User: An arginine on one of the target's helices sits among the light-chain loops of my antibody Fv. The target is a bacterial DNA-binding transcriptional regulator of the XRE family.

Target: MAVSYNKLWKLLIDRNMNKTQLCEKAKISTNAMARLGRNEDVRVEVLTKICVELGCTMDEIMEIIPNQ

Starting Fv: VH: EVQLQQSGPELVKPGASVKMSCKASGYSLYKSVLHWVKQKPGQGLEWIGYILIFIDQAKYNEKFKGKATLTSDKSSSTAYMELSSLTSEDSAVYYCARGSEMEYWGQGTLVTVSA VL: DIVMTQSPATLSVTPGDRVSLSCRASQSIGNSVHWYRQKSHESPRLLIKYATKLESGIPSRFSGSGSGSDFTLSINSVEPEDVGVYYCQNHYDTPWTFGSGTKLEIK

A model of the two together, with the target as the first chain:
Amino acid sequence: MAVSYNKLWKLLIDRNMNKTQLCEKAKISTNAMARLGRNEDVRVEVLTKICVELGCTMDEIMEIIPNQ
Amino acid sequence: EVQLQQSGPELVKPGASVKMSCKASGYSLYKSVLHWVKQKPGQGLEWIGYILIFIDQAKYNEKFKGKATLTSDKSSSTAYMELSSLTSEDSAVYYCARGSEMEYWGQGTLVTVSA
Amino acid sequence: DIVMTQSPATLSVTPGDRVSLSCRASQSIGNSVHWYRQKSHESPRLLIKYATKLESGIPSRFSGSGSGSDFTLSINSVEPEDVGVYYCQNHYDTPWTFGSGTKLEIK
């Protein structure tokens, strides 16, 4: 099982927001952002902070992809 | 299609509180973003805030902090808004709207504050 | 707060006319604007999201354009059912402010 945050990056484009702005607004660390960028696991708290800031659901920022 | 059902009209006295509800027909609101919007008679739309029901967290327009309280009941998949210390300025139709872009709207709840 | 300024306040047209409704944001918001129509005695309905993306089920005569701070909703051939008030909404930063609306009427 792998995680993808492609939906998040597309949403940021639609919201005219870059990763730095998201870190500041959602109060998430640059280390957590770097992990998101590498499609690595993060604590659920990181994802919920993003959802609260953007007014969106988990389904709108991530998906689980079967490994090959 | 998703249909949001809001509670019926309220006639209340100044200084009182009112709590209204919003429930999706045939869908669970648990994984939803739910917005609340005010519309005074003959006027435009004013965003109150949203609640992310799955984590029971809300974000408010600063203008409505202290006036509106957004809550939910996960077991019944129902969202609530309570308005406190009512005045004539609170007389309006209040809508709930589902989705990040407010894709689906309820029919509205009319609140009339009258002495 | 981001202010959304709509013009004209009222637009009276004949069926078949092409119309354009203007919305200006008080700062650059990219394409983070949505458009809604509210018919008399009804709830608002989403028409266009992110400036240009037509919502499913909305007739193709509706279109959106613009970016930055100036946005336009267009109806290329107005039908009688298009009567209502049209609102633009900031979705760039909270609060998610709405414009004051443009009322579309048929002569």

Expert: That is Arg15. The light chain meets it alongside Asp14 and Asn16, while the heavy chain covers the helix end and loop around Gly55. Binder residues carry H: or L:, target residues have no prefix, and numbering is sequential along each chain. All structures and binding changes here are computed predictions, not observations.

User: The starting design is our reference. H:Tyr50 lies against Gly55 and hydrogen-bonds to the backbone of Val52 and Gly55. Does H:Y50E make the association less stable?

Expert: Yes, it is predicted to be far less stable, and the mutant has no reliable pose. Glutamate probably cannot replace the ring's packing, and it offers backbone carbonyls a negative charge instead of a donor.

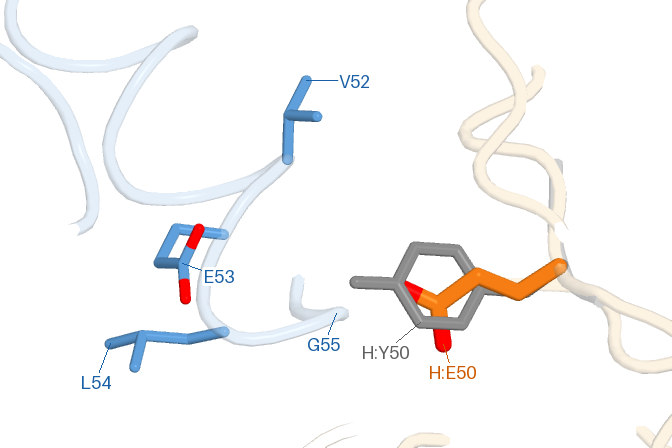
H:Y50E laid onto the reference pose, with the old side chain gray, the new one orange, and target residues Val52 to Gly55 blue. In every panel, a dashed line is a polar contact in that particular model; the description keeps to bonds found in a majority of the models.

User: L:Tyr50 rests on Asp14 and hydrogen-bonds to Arg15. Does L:Y50F bind more tightly or more loosely?

Expert: More loosely, by prediction. Phenylalanine still rests on Asp14 but loses the bond to Arg15, which suggests that the hydroxyl matters.

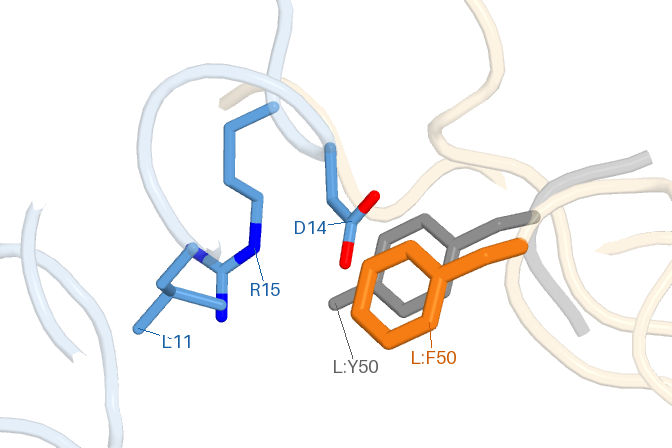
L:Y50F near Leu11, Asp14 and Arg15.

User: L:S32V+L:Y50S replaces that same tyrosine and L:Ser32, which hydrogen-bonds to the Asp14 backbone. Should I expect a boost?

Expert: No, expect a decline. L:Val32 lies against Arg15, L:Ser50 makes no lasting contact, and L:His91 loses its hydrogen bond and packing with Arg15. The arginine's surroundings seem disrupted, though neither mutation can be blamed alone.

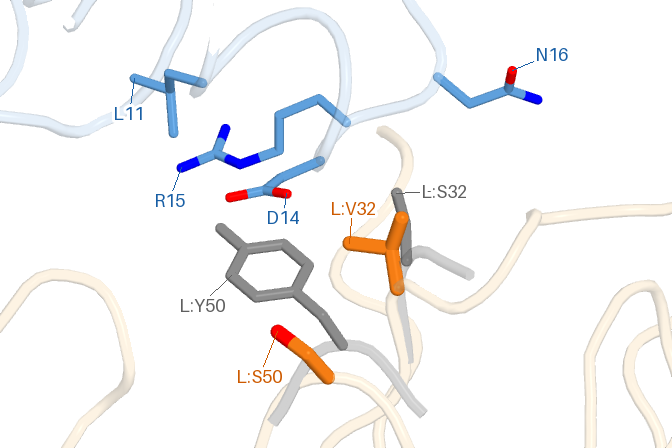
L:S32V+L:Y50S near Asp14, Arg15 and Asn16.

User: H:Lys31 and H:Ser32 only graze Thr57. I'm considering ordering H:K31R+H:S32G. Does it bind better or worse?

Expert: Far worse in the prediction, with no dependable pose. Such faint contacts don't explain the drop; glycine may loosen the loop.

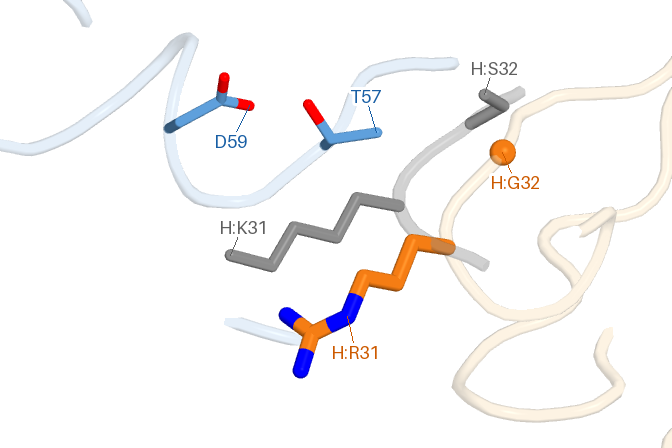
H:K31R+H:S32G near Thr57 and Asp59.

User: H:K31H changes just that lysine beside Thr57. Before I order it, does it hurt binding?

Expert: No, it is predicted to be essentially neutral. Histidine also just brushes Thr57, so the lysine's charge appears dispensable. The reference stays.

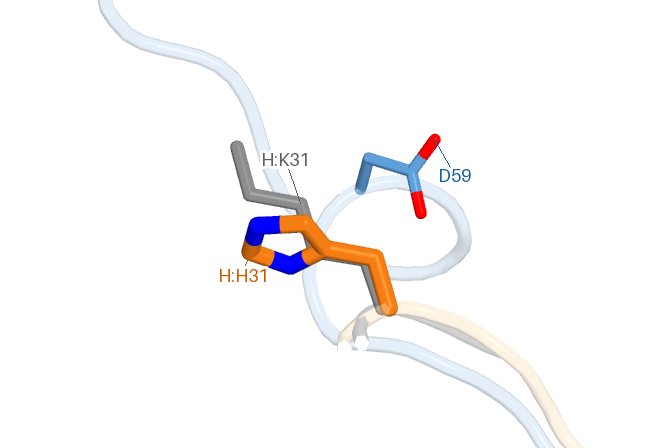
H:K31H near Asp59.

User: H:Leu52 packs against Cys51 and Val52. Is H:L52I+L:Y50S, which also removes the tyrosine at Asp14 and Arg15, worse than the reference?

Expert: Yes, far worse as modelled, and no convincing pose emerges. Isoleucine branches nearer the backbone and may fit the helix poorly, but its effect cannot be separated from the tyrosine's loss.

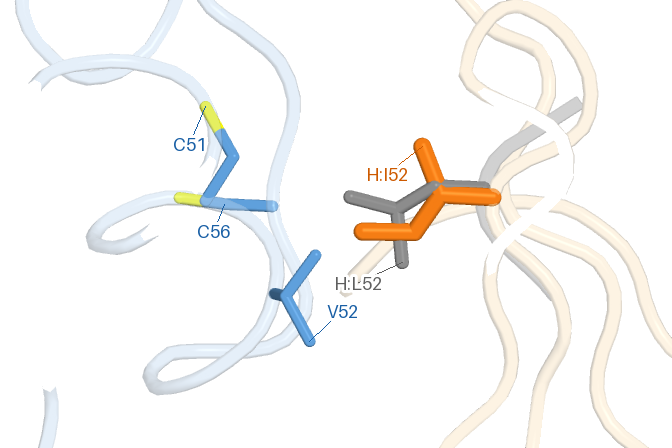
H:L52I near Cys51, Val52 and Cys56.

User: H:Gln57 leans on Val52, and L:Ser32 bonds to the Asp14 backbone. Does H:Q57D+L:S32F destabilize the association?

Expert: Yes, computed stability falls sharply, leaving the pose uncertain. A charge beside hydrophobic Val52 or a bulky ring crowding Asp14 could be responsible.

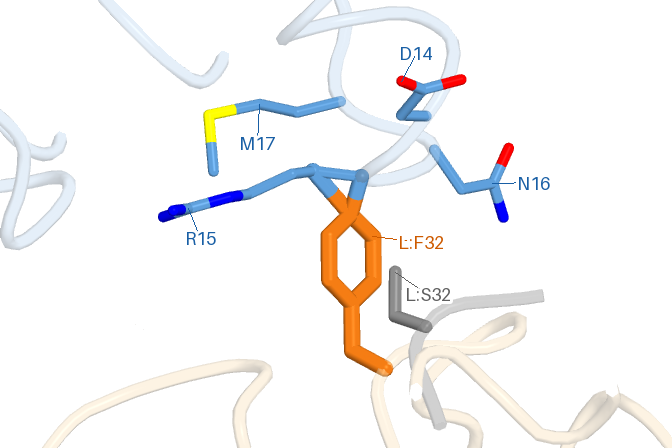
L:S32F near Asp14, Arg15, Asn16 and Met17.

User: H:Ser100 hydrogen-bonds to Glu60 and the Gly55 backbone, while L:Ile29 hardly reaches Asn16. Is binding tighter or looser with H:S100N+L:I29N?

Expert: Looser, according to the prediction, and the mutant cannot be placed reliably. Asparagine may be too large for the serine's niche, or too polar to support the light-chain loop as isoleucine does.

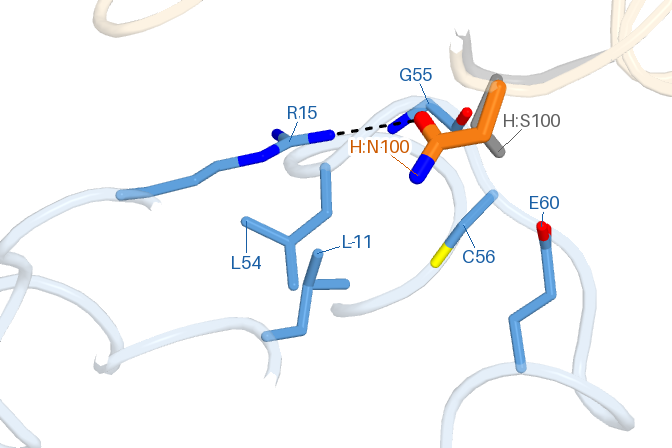
H:S100N near Gly55, Cys56 and Glu60.

User: L:Lys53 forms a salt bridge with Asp14. Should I expect L:K53R to boost binding?

Expert: Yes, a boost is predicted, and this mutant becomes the reference. Arginine keeps the salt bridge, and its broad guanidinium group may meet the carboxylate with better geometry.

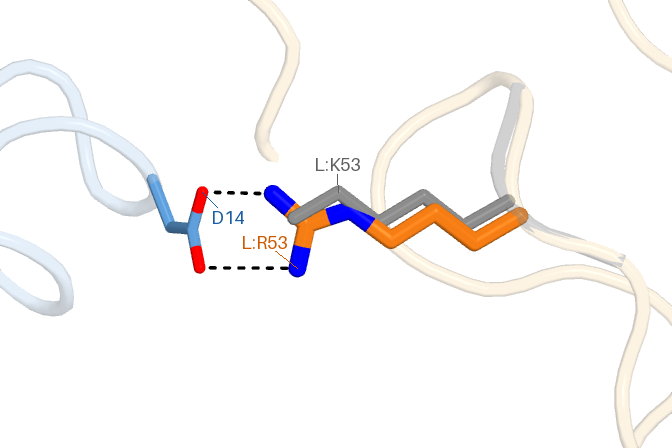
L:K53R near Asp14.

User: L:Ser28 and L:Gly30 both skim Asn16. If I order L:S28G+L:G30P, does it bind better or worse?

Expert: Worse; predicted binding drops steeply. L:Pro30 presses on Asn16, L:Gly28 has no persistent contact, and L:His91 stops packing against Arg15. Moving a glycine and adding a proline may distort the loop.

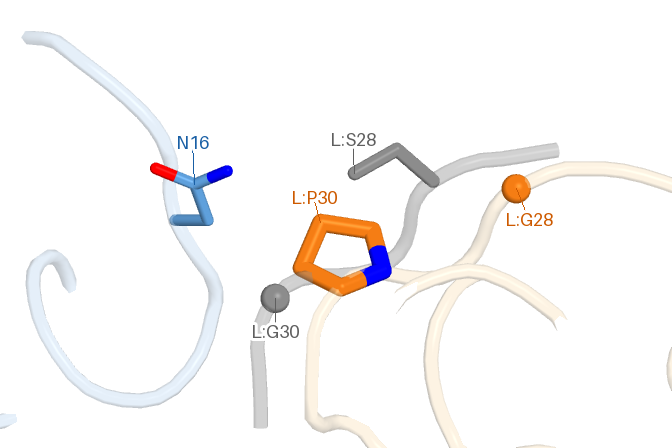
L:S28G+L:G30P near Asn16.

User: L:Trp96 lightly touches Arg15 and Leu54. Before L:W96Y goes on the order sheet, does it hurt?

Expert: No, modelled binding is essentially unchanged, so the reference keeps tryptophan. Tyrosine only grazes Arg15, Glu53 and Leu54, apparently trading one loosely engaged ring for another.

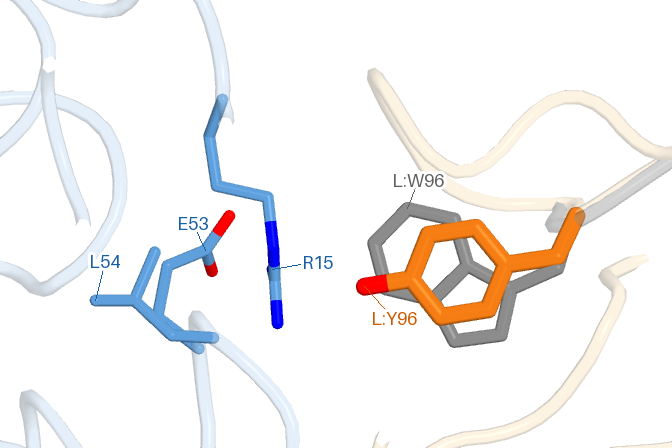
L:W96Y near Arg15, Glu53 and Leu54.

User: L:Tyr92 sits against Asn16. Is L:Y92S worse at binding than the reference?

Expert: No, it is predicted to be better, and it joins L:K53R in the reference. L:Ser92 hydrogen-bonds to the Arg15 backbone, and the L:Ser28 backbone gains a bond to Asn16. The smaller side chain may let these loops settle against the target.

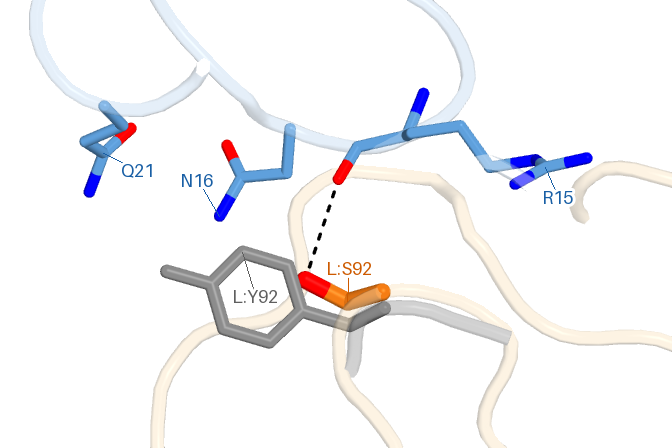
L:Y92S near Arg15, Asn16 and Gln21.

User: H:Glu101 lies near the similarly charged Glu60, and L:Asp93 forms a salt bridge with Lys25. Does H:E101N+L:D93T make the complex less stable?

Expert: No, computed stability is about the same, and the reference stands. H:Asn101 makes no regular contact, and L:Thr93 just brushes Met17 and Lys25. Relief from repulsion may offset the lost salt bridge, or neither may matter much.

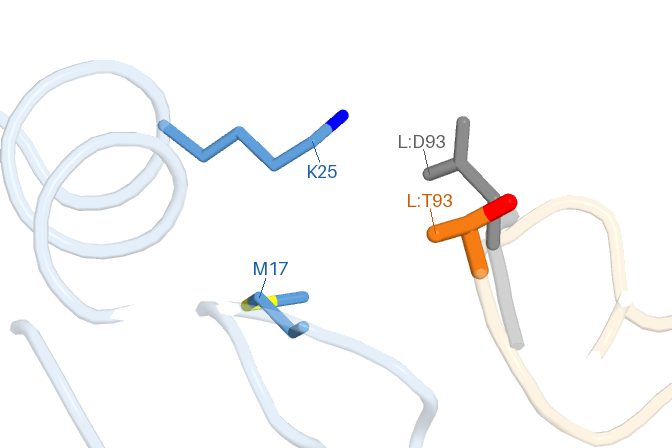
L:D93T near Met17 and Lys25.

User: The L:Ser28 backbone now bonds to Asn16, which L:Gly30 grazes. Does L:S28A+L:G30D bind more tightly or more loosely?

Expert: Far more loosely, by prediction. L:Asp30 packs against Asn16, L:Ala28 scarcely touches it, and L:Ser32 no longer rests on Arg15. Both mutants replacing L:Gly30 fare badly, hinting that a side chain is unwelcome there, though both also change L:Ser28.

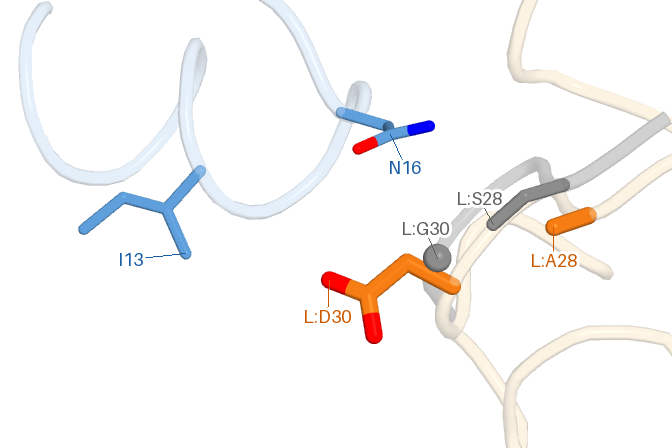
L:S28A+L:G30D near Ile13 and Asn16.

User: In this reference, H:Tyr50 covers Gly55 and bonds to the backbone of Val52, Glu53 and Gly55. Should I expect a boost from H:Y50D?

Expert: No, expect a large decline, with no trustworthy pose. As with glutamate, a carboxylate probably cannot stand in for the ring and hydroxyl at this carbonyl-rich helix end.

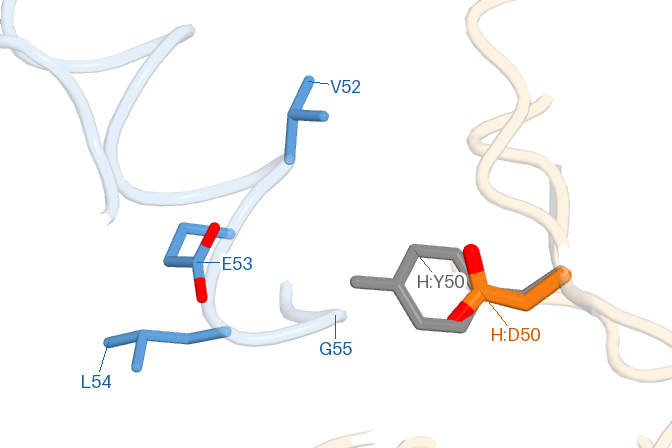
H:Y50D laid onto the reference pose, near Val52 to Gly55.

User: L:His91 packs against Arg15 and hydrogen-bonds to it. I'm weighing an order for L:H91F. Is binding better or worse?

Expert: Worse, as modelled. Phenylalanine keeps the packing but cannot make the bond. L:Asn31 gains packing and a hydrogen bond with Asp14, but L:Tyr50 loses its bond to Arg15, L:Ser32 its packing there, and L:Ser28 its bond to Asn16. Arg15 is probably left short of polar partners.

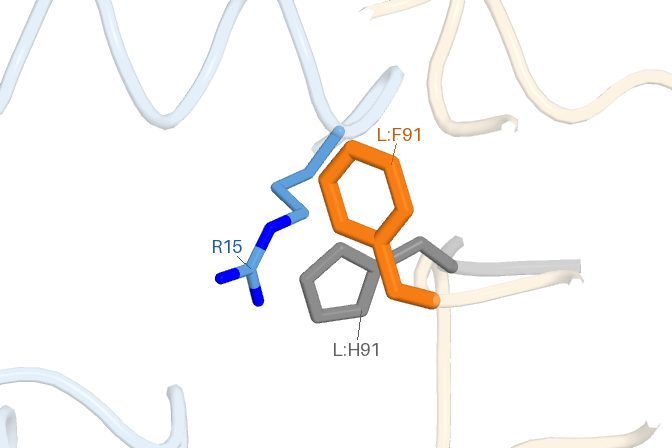
L:H91F near Arg15.

User: L:Ser32 bonds to the Asp14 backbone and rests on Arg15. Before I order L:S32A, does binding suffer?

Expert: No, the predicted effect is neutral, and the reference keeps serine. Alanine loses the bond but retains the packing, so small size may matter more than the hydroxyl.

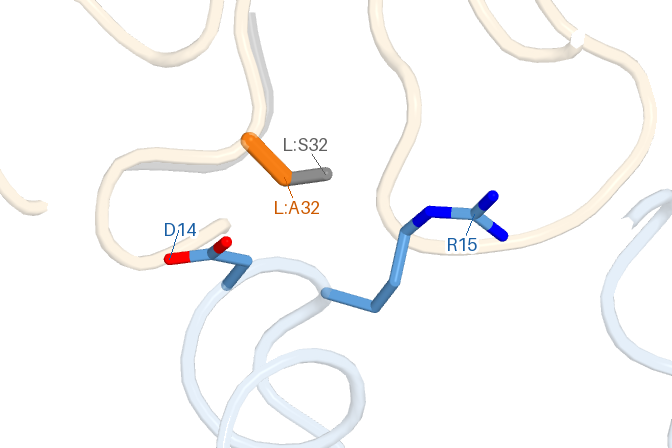
L:S32A near Asp14 and Arg15.

User: L:H91F+L:W96Y replaces both the histidine bonded to Arg15 and the tryptophan grazing Arg15 and Leu54. Is this mutant worse than the reference?

Expert: No, it is predicted to bind better and becomes the reference. L:Phe91 packs against Arg15 while L:Tyr96 now hydrogen-bonds to it. H:Ser100 gains packing with Cys56, although the bonds from L:Ser28 to Asn16 and L:Ser92 to Arg15 disappear. Alone, L:H91F is unfavorable and L:W96Y neutral, so the gain needs the pair; tyrosine plausibly takes over the histidine's polar role.

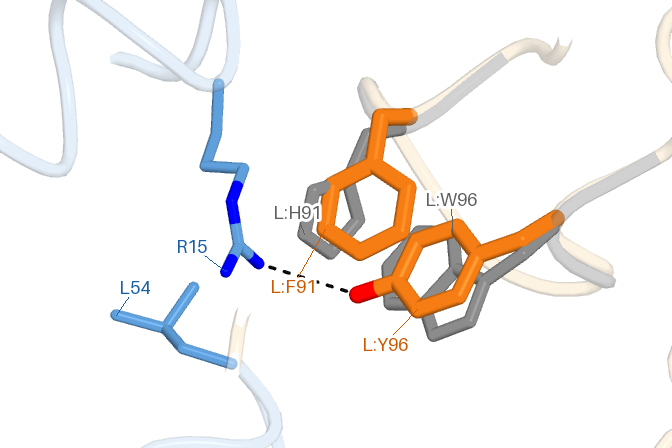
L:H91F+L:W96Y near Arg15 and Leu54.

User: Which design comes out best overall?

Expert: The one carrying L:K53R+L:H91F+L:Y92S+L:W96Y. It is predicted to bind far better than the start, with a confidently modelled interface.

Final Fv: VH: EVQLQQSGPELVKPGASVKMSCKASGYSLYKSVLHWVKQKPGQGLEWIGYILIFIDQAKYNEKFKGKATLTSDKSSSTAYMELSSLTSEDSAVYYCARGSEMEYWGQGTLVTVSA VL: DIVMTQSPATLSVTPGDRVSLSCRASQSIGNSVHWYRQKSHESPRLLIKYATRLESGIPSRFSGSGSGSDFTLSINSVEPEDVGVYYCQNFSDTPYTFGSGTKLEIK

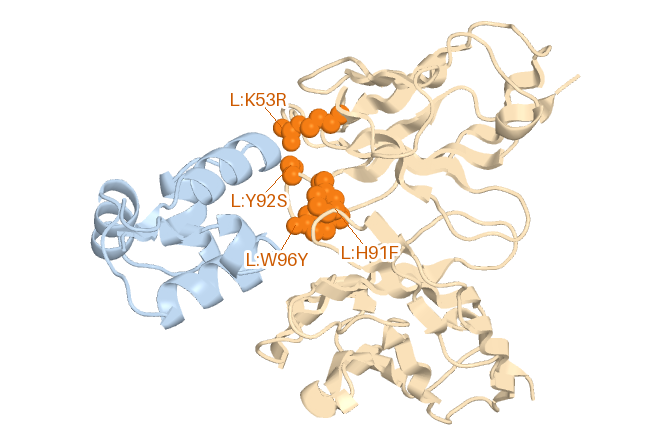
The final complex, with the target pale blue, the binder pale orange, and side chains that differ from the start as orange spheres.

User: What does this target want from a binder?

Expert: The predictions favor aromatic packing and hydrogen-bond partners around Arg15, supplied by L:Tyr50 and by L:Phe91 together with L:Tyr96. They also favor L:Arg53 opposite Asp14 and small side chains nearby: serine at L:92, and serine or alanine at L:32.

On the heavy chain, they favor H:Tyr50 against the backbone around Gly55. H:Leu52 and H:Gln57 on Val52, and H:Ser100 between Gly55 and Glu60, look worth keeping, though each is changed only alongside another mutation.

They argue against acidic residues at H:50 and against taking hydrogen bonds from the Arg15 side chain without a replacement. Less certainly, they disfavor bulk at L:32, substitution of L:Gly30, and glycine at H:32.